The target is a bacterial DUF86 domain-containing protein.

Target sequence: MSSKPRKWKFRLRHVLEAIDRIEAYTSGLTVDQMAADRQRLDAVVWNLTVIGEAVRHIPDTVVSSYPEVPWSQMRGIRNRIVHEYDRLDTDIIWNVVQNELPPLIPVLQRILLEAAE
Starting binder design: DEIKEKLKAILEKYYLKAKQAESEDELLDVFSAGYDEIYDVSGEEGRKYIDILEKLLFFRYAKFLAQQ

The predicted pose of the binder on its target:
Amino acid sequence: MSSKPRKWKFRLRHVLEAIDRIEAYTSGLTVDQMAADRQRLDAVVWNLTVIGEAVRHIPDTVVSSYPEVPWSQMRGIRNRIVHEYDRLDTDIIWNVVQNELPPLIPVLQRILLEAAE
Amino acid sequence: DEIKEKLKAILEKYYLKAKQAESEDELLDVFSAGYDEIYDVSGEEGRKYIDILEKLLFFRYAKFLAQQ
């Protein structure tokens, strides 16, 4: 509907950059090494939260057109990584980082190409 | 230039709002609003200002995490 440059596409490019940053922060580490470096852990968590926030702004038409993306899991990242008493769940964070984010990259890149510039 | 001054004022406004945020949810609302305002002024050319906003808000966000 909107005739303006796609603000949601701009936010989706930001998601890809956040994934890149997370990979850079965690490459070559174990989960224990990530969890032991508080500045790194906080940066990873921030970027996961940025991803979830950006996904909240993706139009429903895009969401329904790309059901292979787990949109609801991405929107819920913040709630998924925080345990009771606001503690971070480093095992869930690690699983998201290692297993859930990398397969998204090619799909998100395709969305950016297919939704007209 | 005039657009740069507007963007700097937006960063200052949202940095102050971020310092007043009392929860992570409130901080994320501040981030989203600042993001939108920067984009509305400058479109994609304002990306470096959104990056600055993100860094400013990350410092505040990290303080919330440290309080846990």

Every structure and every binding outcome described here is computed from models; none has been measured.

## Glutamate 54 to aspartate

The binder's Glu54, on helix 3, forms a salt bridge with the target's Arg21, hydrogen-bonds to its His14 and Trp46, and rests against that same Trp46. Assume glutamate 54 to aspartate were introduced. Is binding to the target predicted to drop?

No, it's predicted to stay about level, so the starting design remains the best design so far. Asp54 keeps the salt bridge with Arg21 and both contacts with Trp46, but loses the hydrogen bond to His14. The shorter acid probably holds on because its charge still meets the arginine.

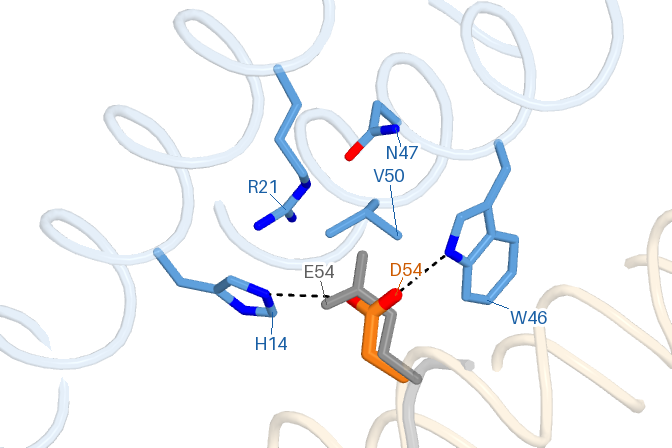
Asp54 in orange over the original Glu54 in gray, with the target's His14, Arg21, Trp46, Asn47 and Val50 in blue. These views use one predicted model apiece and draw its polar contacts as dashes; the text goes by what most predictions agree on, which may be fewer bonds.

## Aspartate 25 to glutamine

On helix 2, the binder's Asp25 forms a salt bridge with the target's Arg78, as does its neighbor Glu24. When comparing with the best design so far, has the aspartate 25 to glutamine version improved binding to the target?

No, predicted binding is roughly on a par, and the substitution is not carried forward. Gln25 has no charge to offer Arg78 and only grazes the target's Glu53 and Arg56. Perhaps the loss is small because Glu24 still supplies a negative charge there.

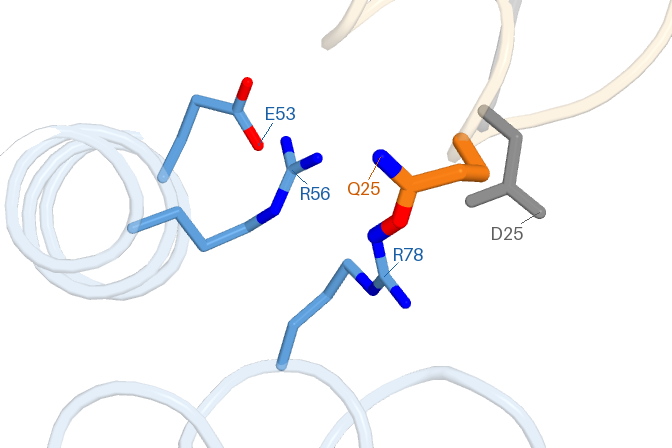
Aspartate 25 to glutamine, shown with the target's Glu53, Arg56 and Arg78.

## Glutamate 54 to aspartate, with tyrosine 61 to phenylalanine

The aspartate returns, now with a partner. The binder's Tyr61, on helix 3, lies against the target's Val45 and Trp46 and hydrogen-bonds to Thr49. Hey, glutamate 54 to aspartate plus tyrosine 61 to phenylalanine: good idea or bad idea for binding?

Good idea, according to the prediction: affinity rises, and this mutant becomes the best design so far. Phe61 gives up the hydrogen bond but touches Val45, Trp46 and Thr49 with its ring. Since aspartate 54 alone left binding level, the gain points to phenylalanine 61, at least alongside Asp54. A purely apolar ring may simply suit this mostly apolar patch better.

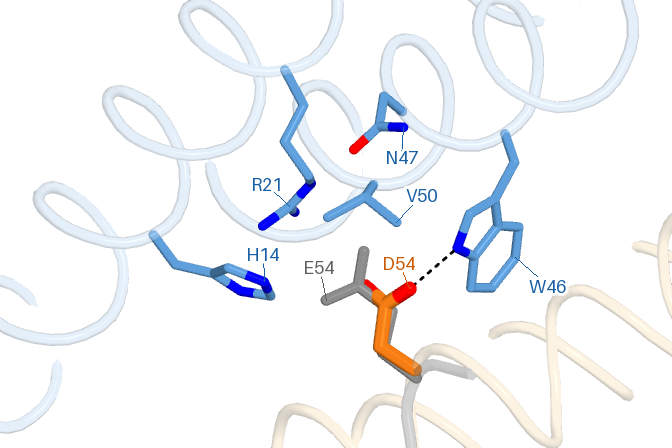
The glutamate 54 to aspartate substitution of this double mutant, near the target's His14, Arg21, Trp46, Asn47 and Val50.

## Aspartate 36 to glutamine, with arginine 47 to methionine

Two charged residues change here. The binder's Asp36, on helix 2, forms a salt bridge with the target's Arg11; its Arg47, on helix 3, pairs with the target's Glu17 and leans on Phe10. Is this double substitution expected to increase the affinity of the binder for the target?

No; a large decrease is expected, and neither change is kept. The model no longer settles on a trustworthy placement, so there are no new contacts to read. Both substitutions remove a charge that had an opposite partner, which may be the trouble, but this mutant cannot say which one matters more.

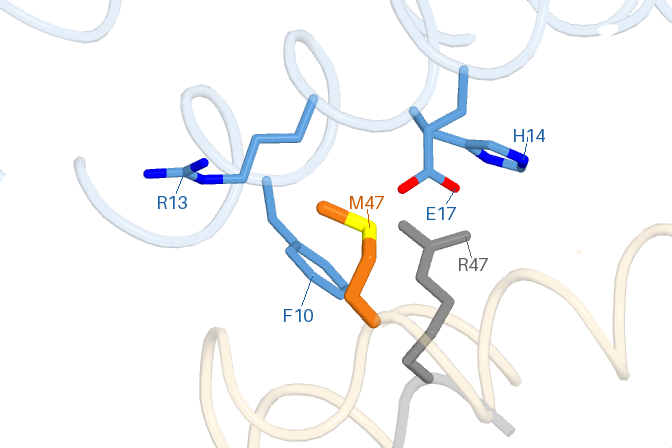
Arginine 47 to methionine, with the target's Phe10, Arg13, His14 and Glu17.

## Aspartate 54 to isoleucine, with phenylalanine 61 to leucine

In the best design so far, the binder's Asp54 bridges to the target's Arg21 and contacts Trp46, while its Phe61 covers Val45, Trp46 and Thr49. Assume both became aliphatic, isoleucine at 54 and leucine at 61. Is binding to the target predicted to drop?

Yes, predicted to drop, and by a lot; the best design so far stands. No reliable pose emerges. Isoleucine cannot answer Arg21's charge, and leucine lacks an aromatic ring, so either change could plausibly hurt. Their shares cannot be separated.

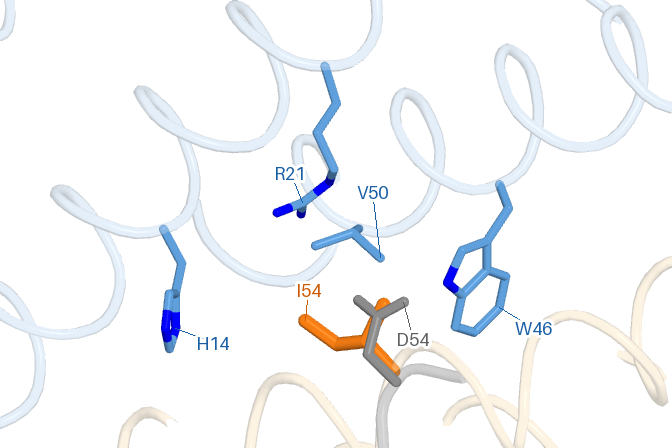
Aspartate 54 to isoleucine, beside the target's His14, Arg21, Trp46 and Val50.

## Tyrosine 39 to threonine, with phenylalanine 61 to isoleucine

The binder's Tyr39, on helix 2, lies against the target's Lys7 and Phe10 and hydrogen-bonds to the backbone of Pro5. Phe61 again sits over Val45, Trp46 and Thr49. When comparing with the best design so far, has the version with threonine 39 and isoleucine 61 improved binding to the target?

No, predicted binding declines severely, and both residues revert. Once more the model gives no dependable arrangement. Two aromatic rings disappear together, one from each helix, and the smaller side chains probably cover less of the target. Which loss dominates is unknown.

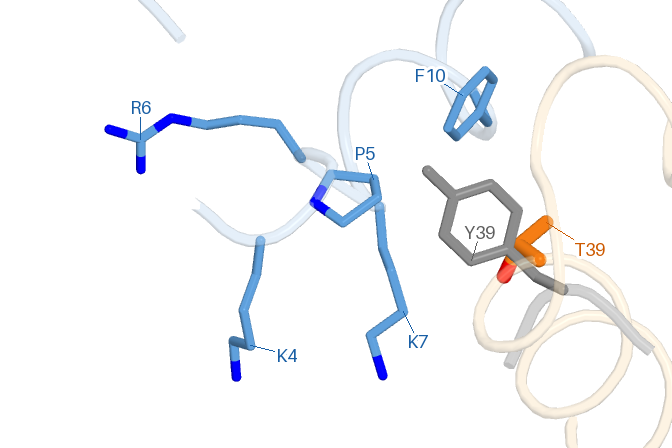
Tyrosine 39 to threonine, with the target's Lys4, Pro5, Arg6, Lys7 and Phe10.

## Phenylalanine 58 to aspartate, with phenylalanine 61 to methionine

One turn before Phe61 on helix 3, the binder's Phe58 rests on the target's Asp42, Ala43 and Trp46. Hey, phenylalanine 58 to aspartate plus phenylalanine 61 to methionine: good idea or bad idea for binding?

Bad idea; predicted binding drops sharply, and the best design so far is unchanged. The complex has no credible modelled pose. Aspartate would bring a negative charge close to the target's own Asp42, a likely source of repulsion, though the methionine may contribute too.

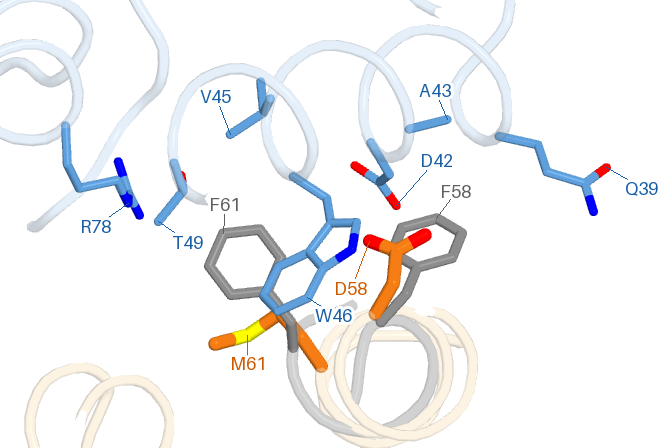
Phenylalanine 58 to aspartate and phenylalanine 61 to methionine, laid onto the earlier design's pose, with the target's Gln39, Asp42, Ala43, Val45, Trp46, Thr49 and Arg78.

## Aspartate 36 to glutamate

Back to helix 2, with a single, gentle-looking change. The binder's Asp36 pairs with the target's Arg11, and glutamate carries the same charge on a longer side chain. Is aspartate 36 to glutamate expected to increase the affinity of the binder for the target?

No; a large decrease is expected, so aspartate stays. Glu36 keeps the salt bridge with Arg11 and even gains contact with Phe10. Elsewhere, though, the binder's Ser32 loses its backbone hydrogen bond to Arg11 and its contacts with Glu53. The extra length may disturb the fit between the helices, but these contacts don't fully explain so big a fall.

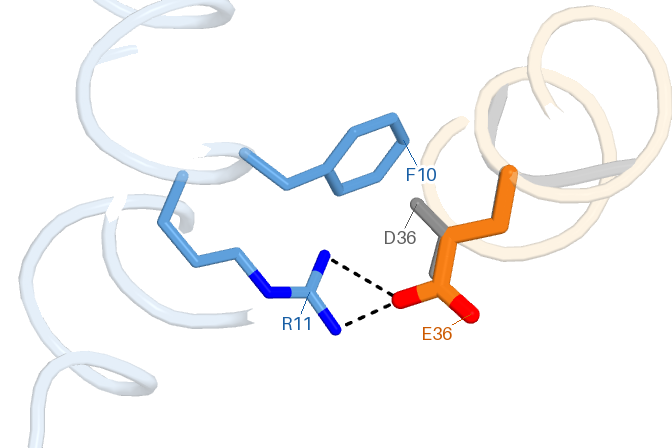
Aspartate 36 to glutamate, with the old binder laid onto the new pose, near the target's Phe10 and Arg11.

## Aspartate 36 to tryptophan

Same position, very different side chain: the acid that pairs with the target's Arg11 gives way to a large aromatic. Assume aspartate 36 to tryptophan were introduced. Is binding to the target predicted to drop?

Yes, predicted to drop heavily, and the mutant is set aside. The model finds no convincing pose. Tryptophan brings bulk and no negative charge to a spot facing the target's basic Lys7 and Arg11, and either feature could be at fault.

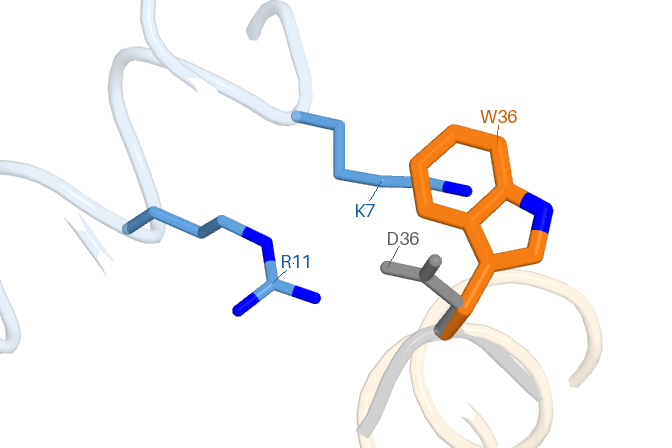
Aspartate 36 to tryptophan, laid onto the earlier design's pose, with the target's Lys7 and Arg11.

## Tyrosine 35 to phenylalanine

The binder's Tyr35, on helix 2, lies against the target's Phe10, Arg11 and His14, and hydrogen-bonds to the backbone of Phe10. When comparing with the best design so far, has the tyrosine 35 to phenylalanine version improved binding to the target?

Yes, predicted binding improves, and Phe35 is carried forward. The ring still touches Phe10, Arg11 and His14; only the hydrogen bond goes. The binder's Asp54 also comes to rest against His14. Perhaps the hydroxyl costs more to bury than its hydrogen bond returns.

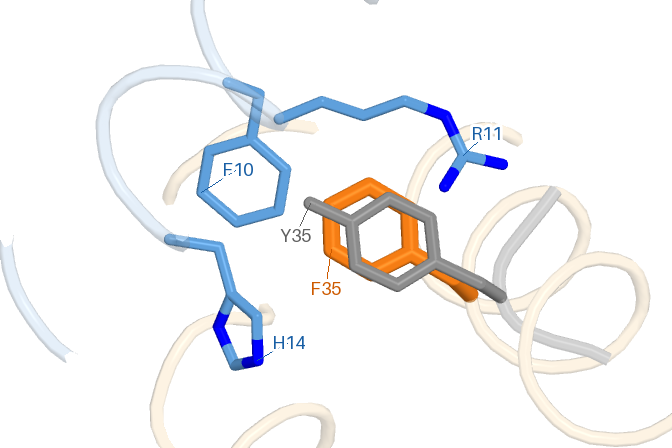
Tyrosine 35 to phenylalanine, with the target's Phe10, Arg11 and His14.

## Leucine 28 to threonine

The binder's Leu28, on helix 2, reaches the target's Trp46, Thr49 and Glu53. Hey, leucine 28 to threonine: good idea or bad idea for binding?

Bad idea; predicted binding drops, and leucine is retained. Thr28 touches only Thr49. A smaller, more polar side chain likely gives up useful apolar contact with Trp46.

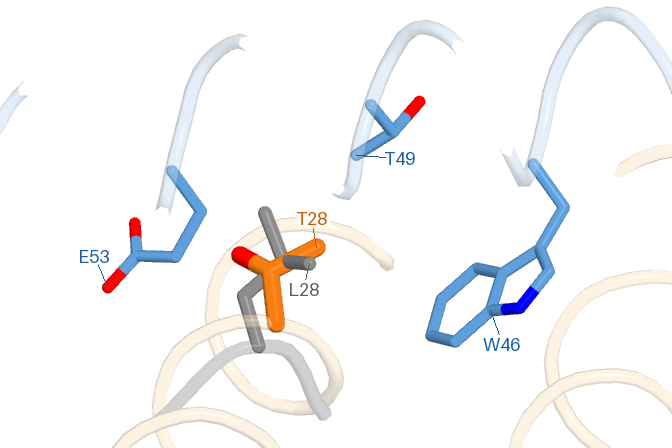
Leucine 28 to threonine in the single mutant, with the target's Trp46, Thr49 and Glu53.

## Leucine 28 to threonine, with isoleucine 50 to valine

Threonine 28 gets a second try, this time with a trim on helix 3, where the binder's Ile50 sits against the target's Phe10. Is this pair expected to increase the affinity of the binder for the target?

No; a decrease is expected, and neither substitution is adopted. Thr28 now meets Thr49 and Glu53 but still misses Trp46, while Val50 touches Phe10 and His14. Threonine 28 alone already lowers predicted binding, so the valine's own effect stays unclear.

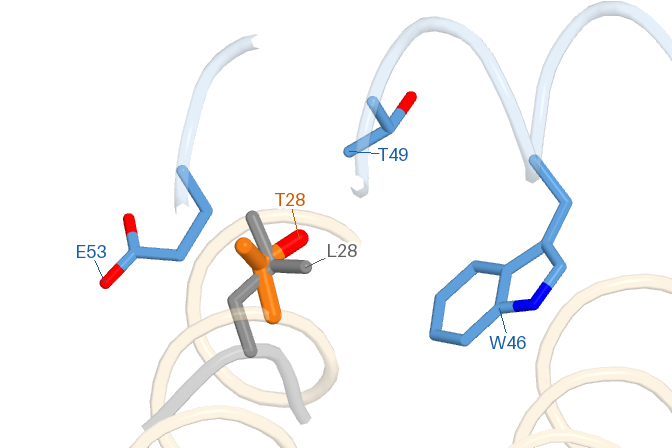
Leucine 28 to threonine in the mutant that also carries valine 50, with the target's Trp46, Thr49 and Glu53.

## Glutamate 24 to leucine, with leucine 28 to threonine

Now threonine 28 is joined by a change one turn earlier on helix 2, where the binder's Glu24 forms a salt bridge with the target's Arg78. Assume both substitutions were introduced. Is binding to the target predicted to drop?

No, it's predicted to rise, and the pair is carried forward. Leu24 lies against Arg78 and Asp86, and its backbone hydrogen-bonds to Arg78. Thr28 touches Thr49 and Glu53 and also hydrogen-bonds to Arg78, while the binder's Asp25 takes up a salt bridge with that arginine. Because threonine 28 alone does harm, leucine 24 appears to turn the result around, perhaps by adding apolar contact while Asp25 supplies the charge. Leucine 24 without threonine 28 remains untested.

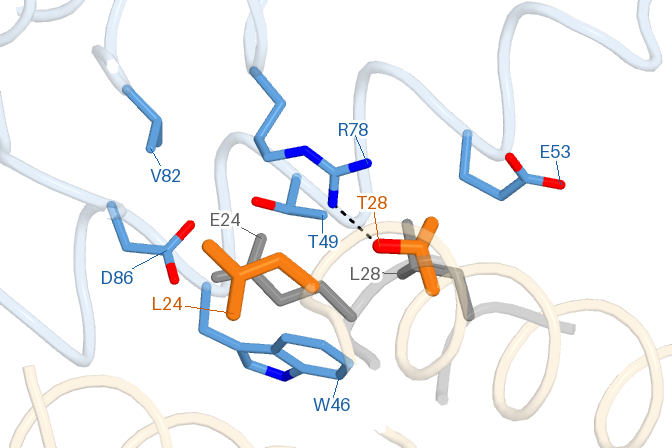
Glutamate 24 to leucine and leucine 28 to threonine, with the target's Trp46, Thr49, Glu53, Arg78, Val82 and Asp86.

## Aspartate 25 to asparagine, with leucine 57 to tyrosine

The binder's Asp25 is now its only acid paired with the target's Arg78. On helix 3, its Leu57 rests on Trp46. When comparing with the best design so far, has the version with asparagine 25 and tyrosine 57 improved binding to the target?

No, predicted binding declines, and both originals stay. Asn25 still hydrogen-bonds to Arg78 and lies against it, but the salt bridge is gone. Tyr57 keeps its contact with Trp46. The missing charge may matter more now that Glu24 is absent, though tyrosine 57 could share the blame.

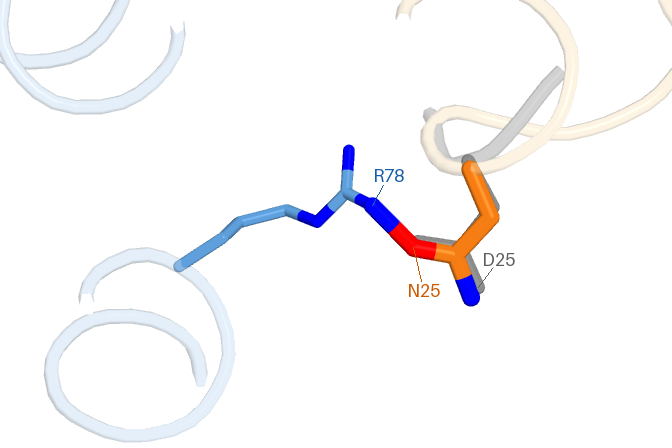
Aspartate 25 to asparagine, with the target's Arg78.

## Leucine 24 to methionine, with aspartate 36 to asparagine

The binder's Leu24 covers the target's Arg78 and Asp86; its Asp36 now forms salt bridges with both Lys7 and Arg11. Hey, leucine 24 to methionine plus aspartate 36 to asparagine: good idea or bad idea for binding?

Bad idea; predicted binding drops dramatically, and nothing is kept. Met24 touches only Arg78, and Asn36 manages a hydrogen bond to Arg11 with no salt bridge. The lost charge at 36 is a likely contributor, given how poorly other replacements there fare, but methionine's part is not isolated.

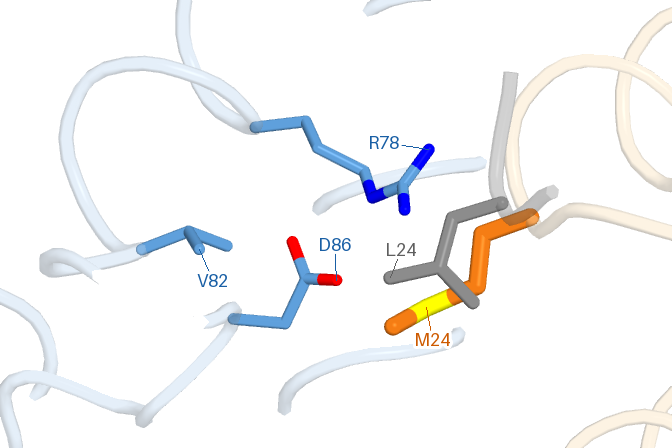
Leucine 24 to methionine, with the target's Arg78, Val82 and Asp86.

## Arginine 47 to isoleucine, with leucine 65 to tyrosine

The binder's Arg47 pairs with the target's Glu17 and lies along Phe10. Near the end of helix 3, its Leu65 makes only slight contact with Arg38, Asp42 and Asp86. Is this double substitution expected to increase the affinity of the binder for the target?

No; a decrease is expected, and the best design so far holds. Ile47 still meets Phe10 but cannot pair with Glu17, and Tyr65 settles against Asp86. Losing the positive charge may be what hurts, yet the tyrosine's effect cannot be told apart.

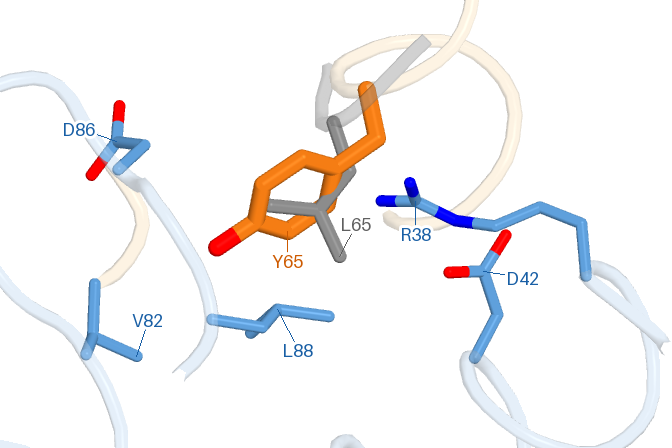
Leucine 65 to tyrosine, with the target's Arg38, Asp42, Val82, Asp86 and Leu88.

## Glutamate 44 to methionine

At the start of helix 3, the binder's Glu44 forms a salt bridge with the target's Arg13 and touches Phe10. Assume glutamate 44 to methionine were introduced. Is binding to the target predicted to drop?

Yes, predicted to drop, and glutamate remains. Met44 still rests on Phe10 but leaves Arg13 without its partner. With the apolar contact preserved, the lost charge is the likeliest reason.

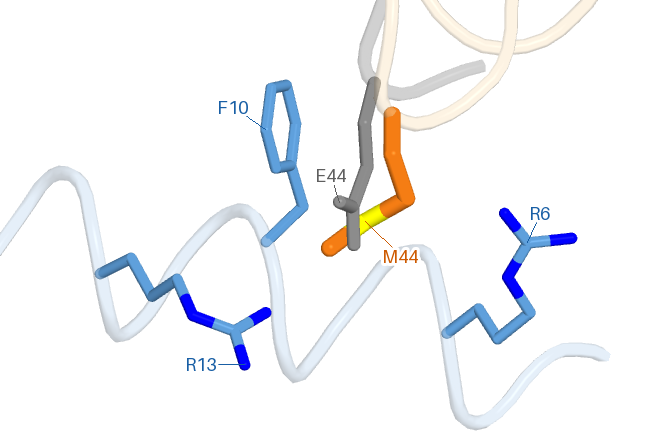
Glutamate 44 to methionine, with the target's Arg6, Phe10 and Arg13.

## Aspartate 25 to leucine, with phenylalanine 58 to tryptophan

The binder's Asp25 holds its salt bridge with the target's Arg78, and its Phe58 covers Asp42, Ala43 and Trp46. When comparing with the best design so far, has the version with leucine 25 and tryptophan 58 improved binding to the target?

No, predicted binding declines steeply, and both changes are dropped. Leu25 lies against Arg78 without answering its charge. Trp58 touches Gln39, Ala43 and Trp46 but no longer Asp42. Lost charge at 25 and excess bulk at 58 are both plausible causes.

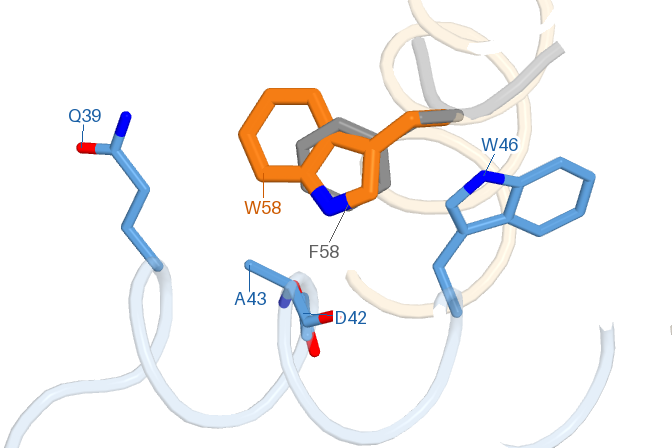
Phenylalanine 58 to tryptophan, with the target's Gln39, Asp42, Ala43 and Trp46.

## The best design and what this target wants

The best design overall is the mutant that gained leucine 24 and threonine 28, on top of phenylalanine 35, aspartate 54 and phenylalanine 61. Its predicted binding is far better than the starting design's.

Final binder design: DEIKEKLKAILEKYYLKAKQAESLDELTDVFSAGFDEIYDVSGEEGRKYIDILDKLLFFRFAKFLAQQ

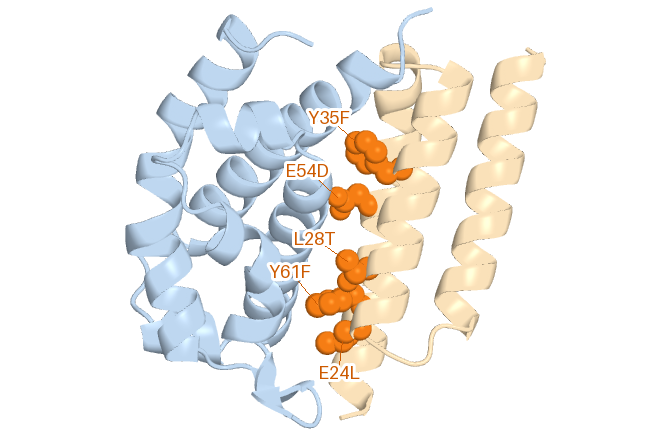
The whole final complex, with the target in pale blue, the binder in pale orange and the side chains that differ from the start as orange spheres.

The predictions favor a binder that lays aromatic rings on the target's apolar surface and rings them with matched charges. Phenylalanine suits positions 35 and 61, where losing tyrosine's hydroxyl accompanies a gain. Leucine, isoleucine and methionine at 61 all appear in mutants that fare far worse, but always with a partner, so the need for a ring there is likely rather than shown. Phenylalanine 58 and tyrosine 39 also look worth keeping, with the same caution.

The target's basic residues call for acids. Position 36, facing Lys7 and Arg11, is the strictest: glutamate and tryptophan each fail alone, and glutamine and asparagine fail in company, so both the charge and aspartate's short length seem to matter. Glutamate 44 serves Arg13. At 54, either acid works about equally well opposite Arg21. Aspartate 25 seems to matter more once Glu24 is gone, though the evidence comes from paired changes. Arginine 47, facing the target's Glu17, is probably best left positive.

Near Arg78, the predictions favor leucine 24 together with threonine 28; threonine 28 without that leucine is a step down. The main things to avoid are stripping a charge from a matched pair, placing an acid near the target's Asp42, and assuming that a similar side chain will fit as well as the original.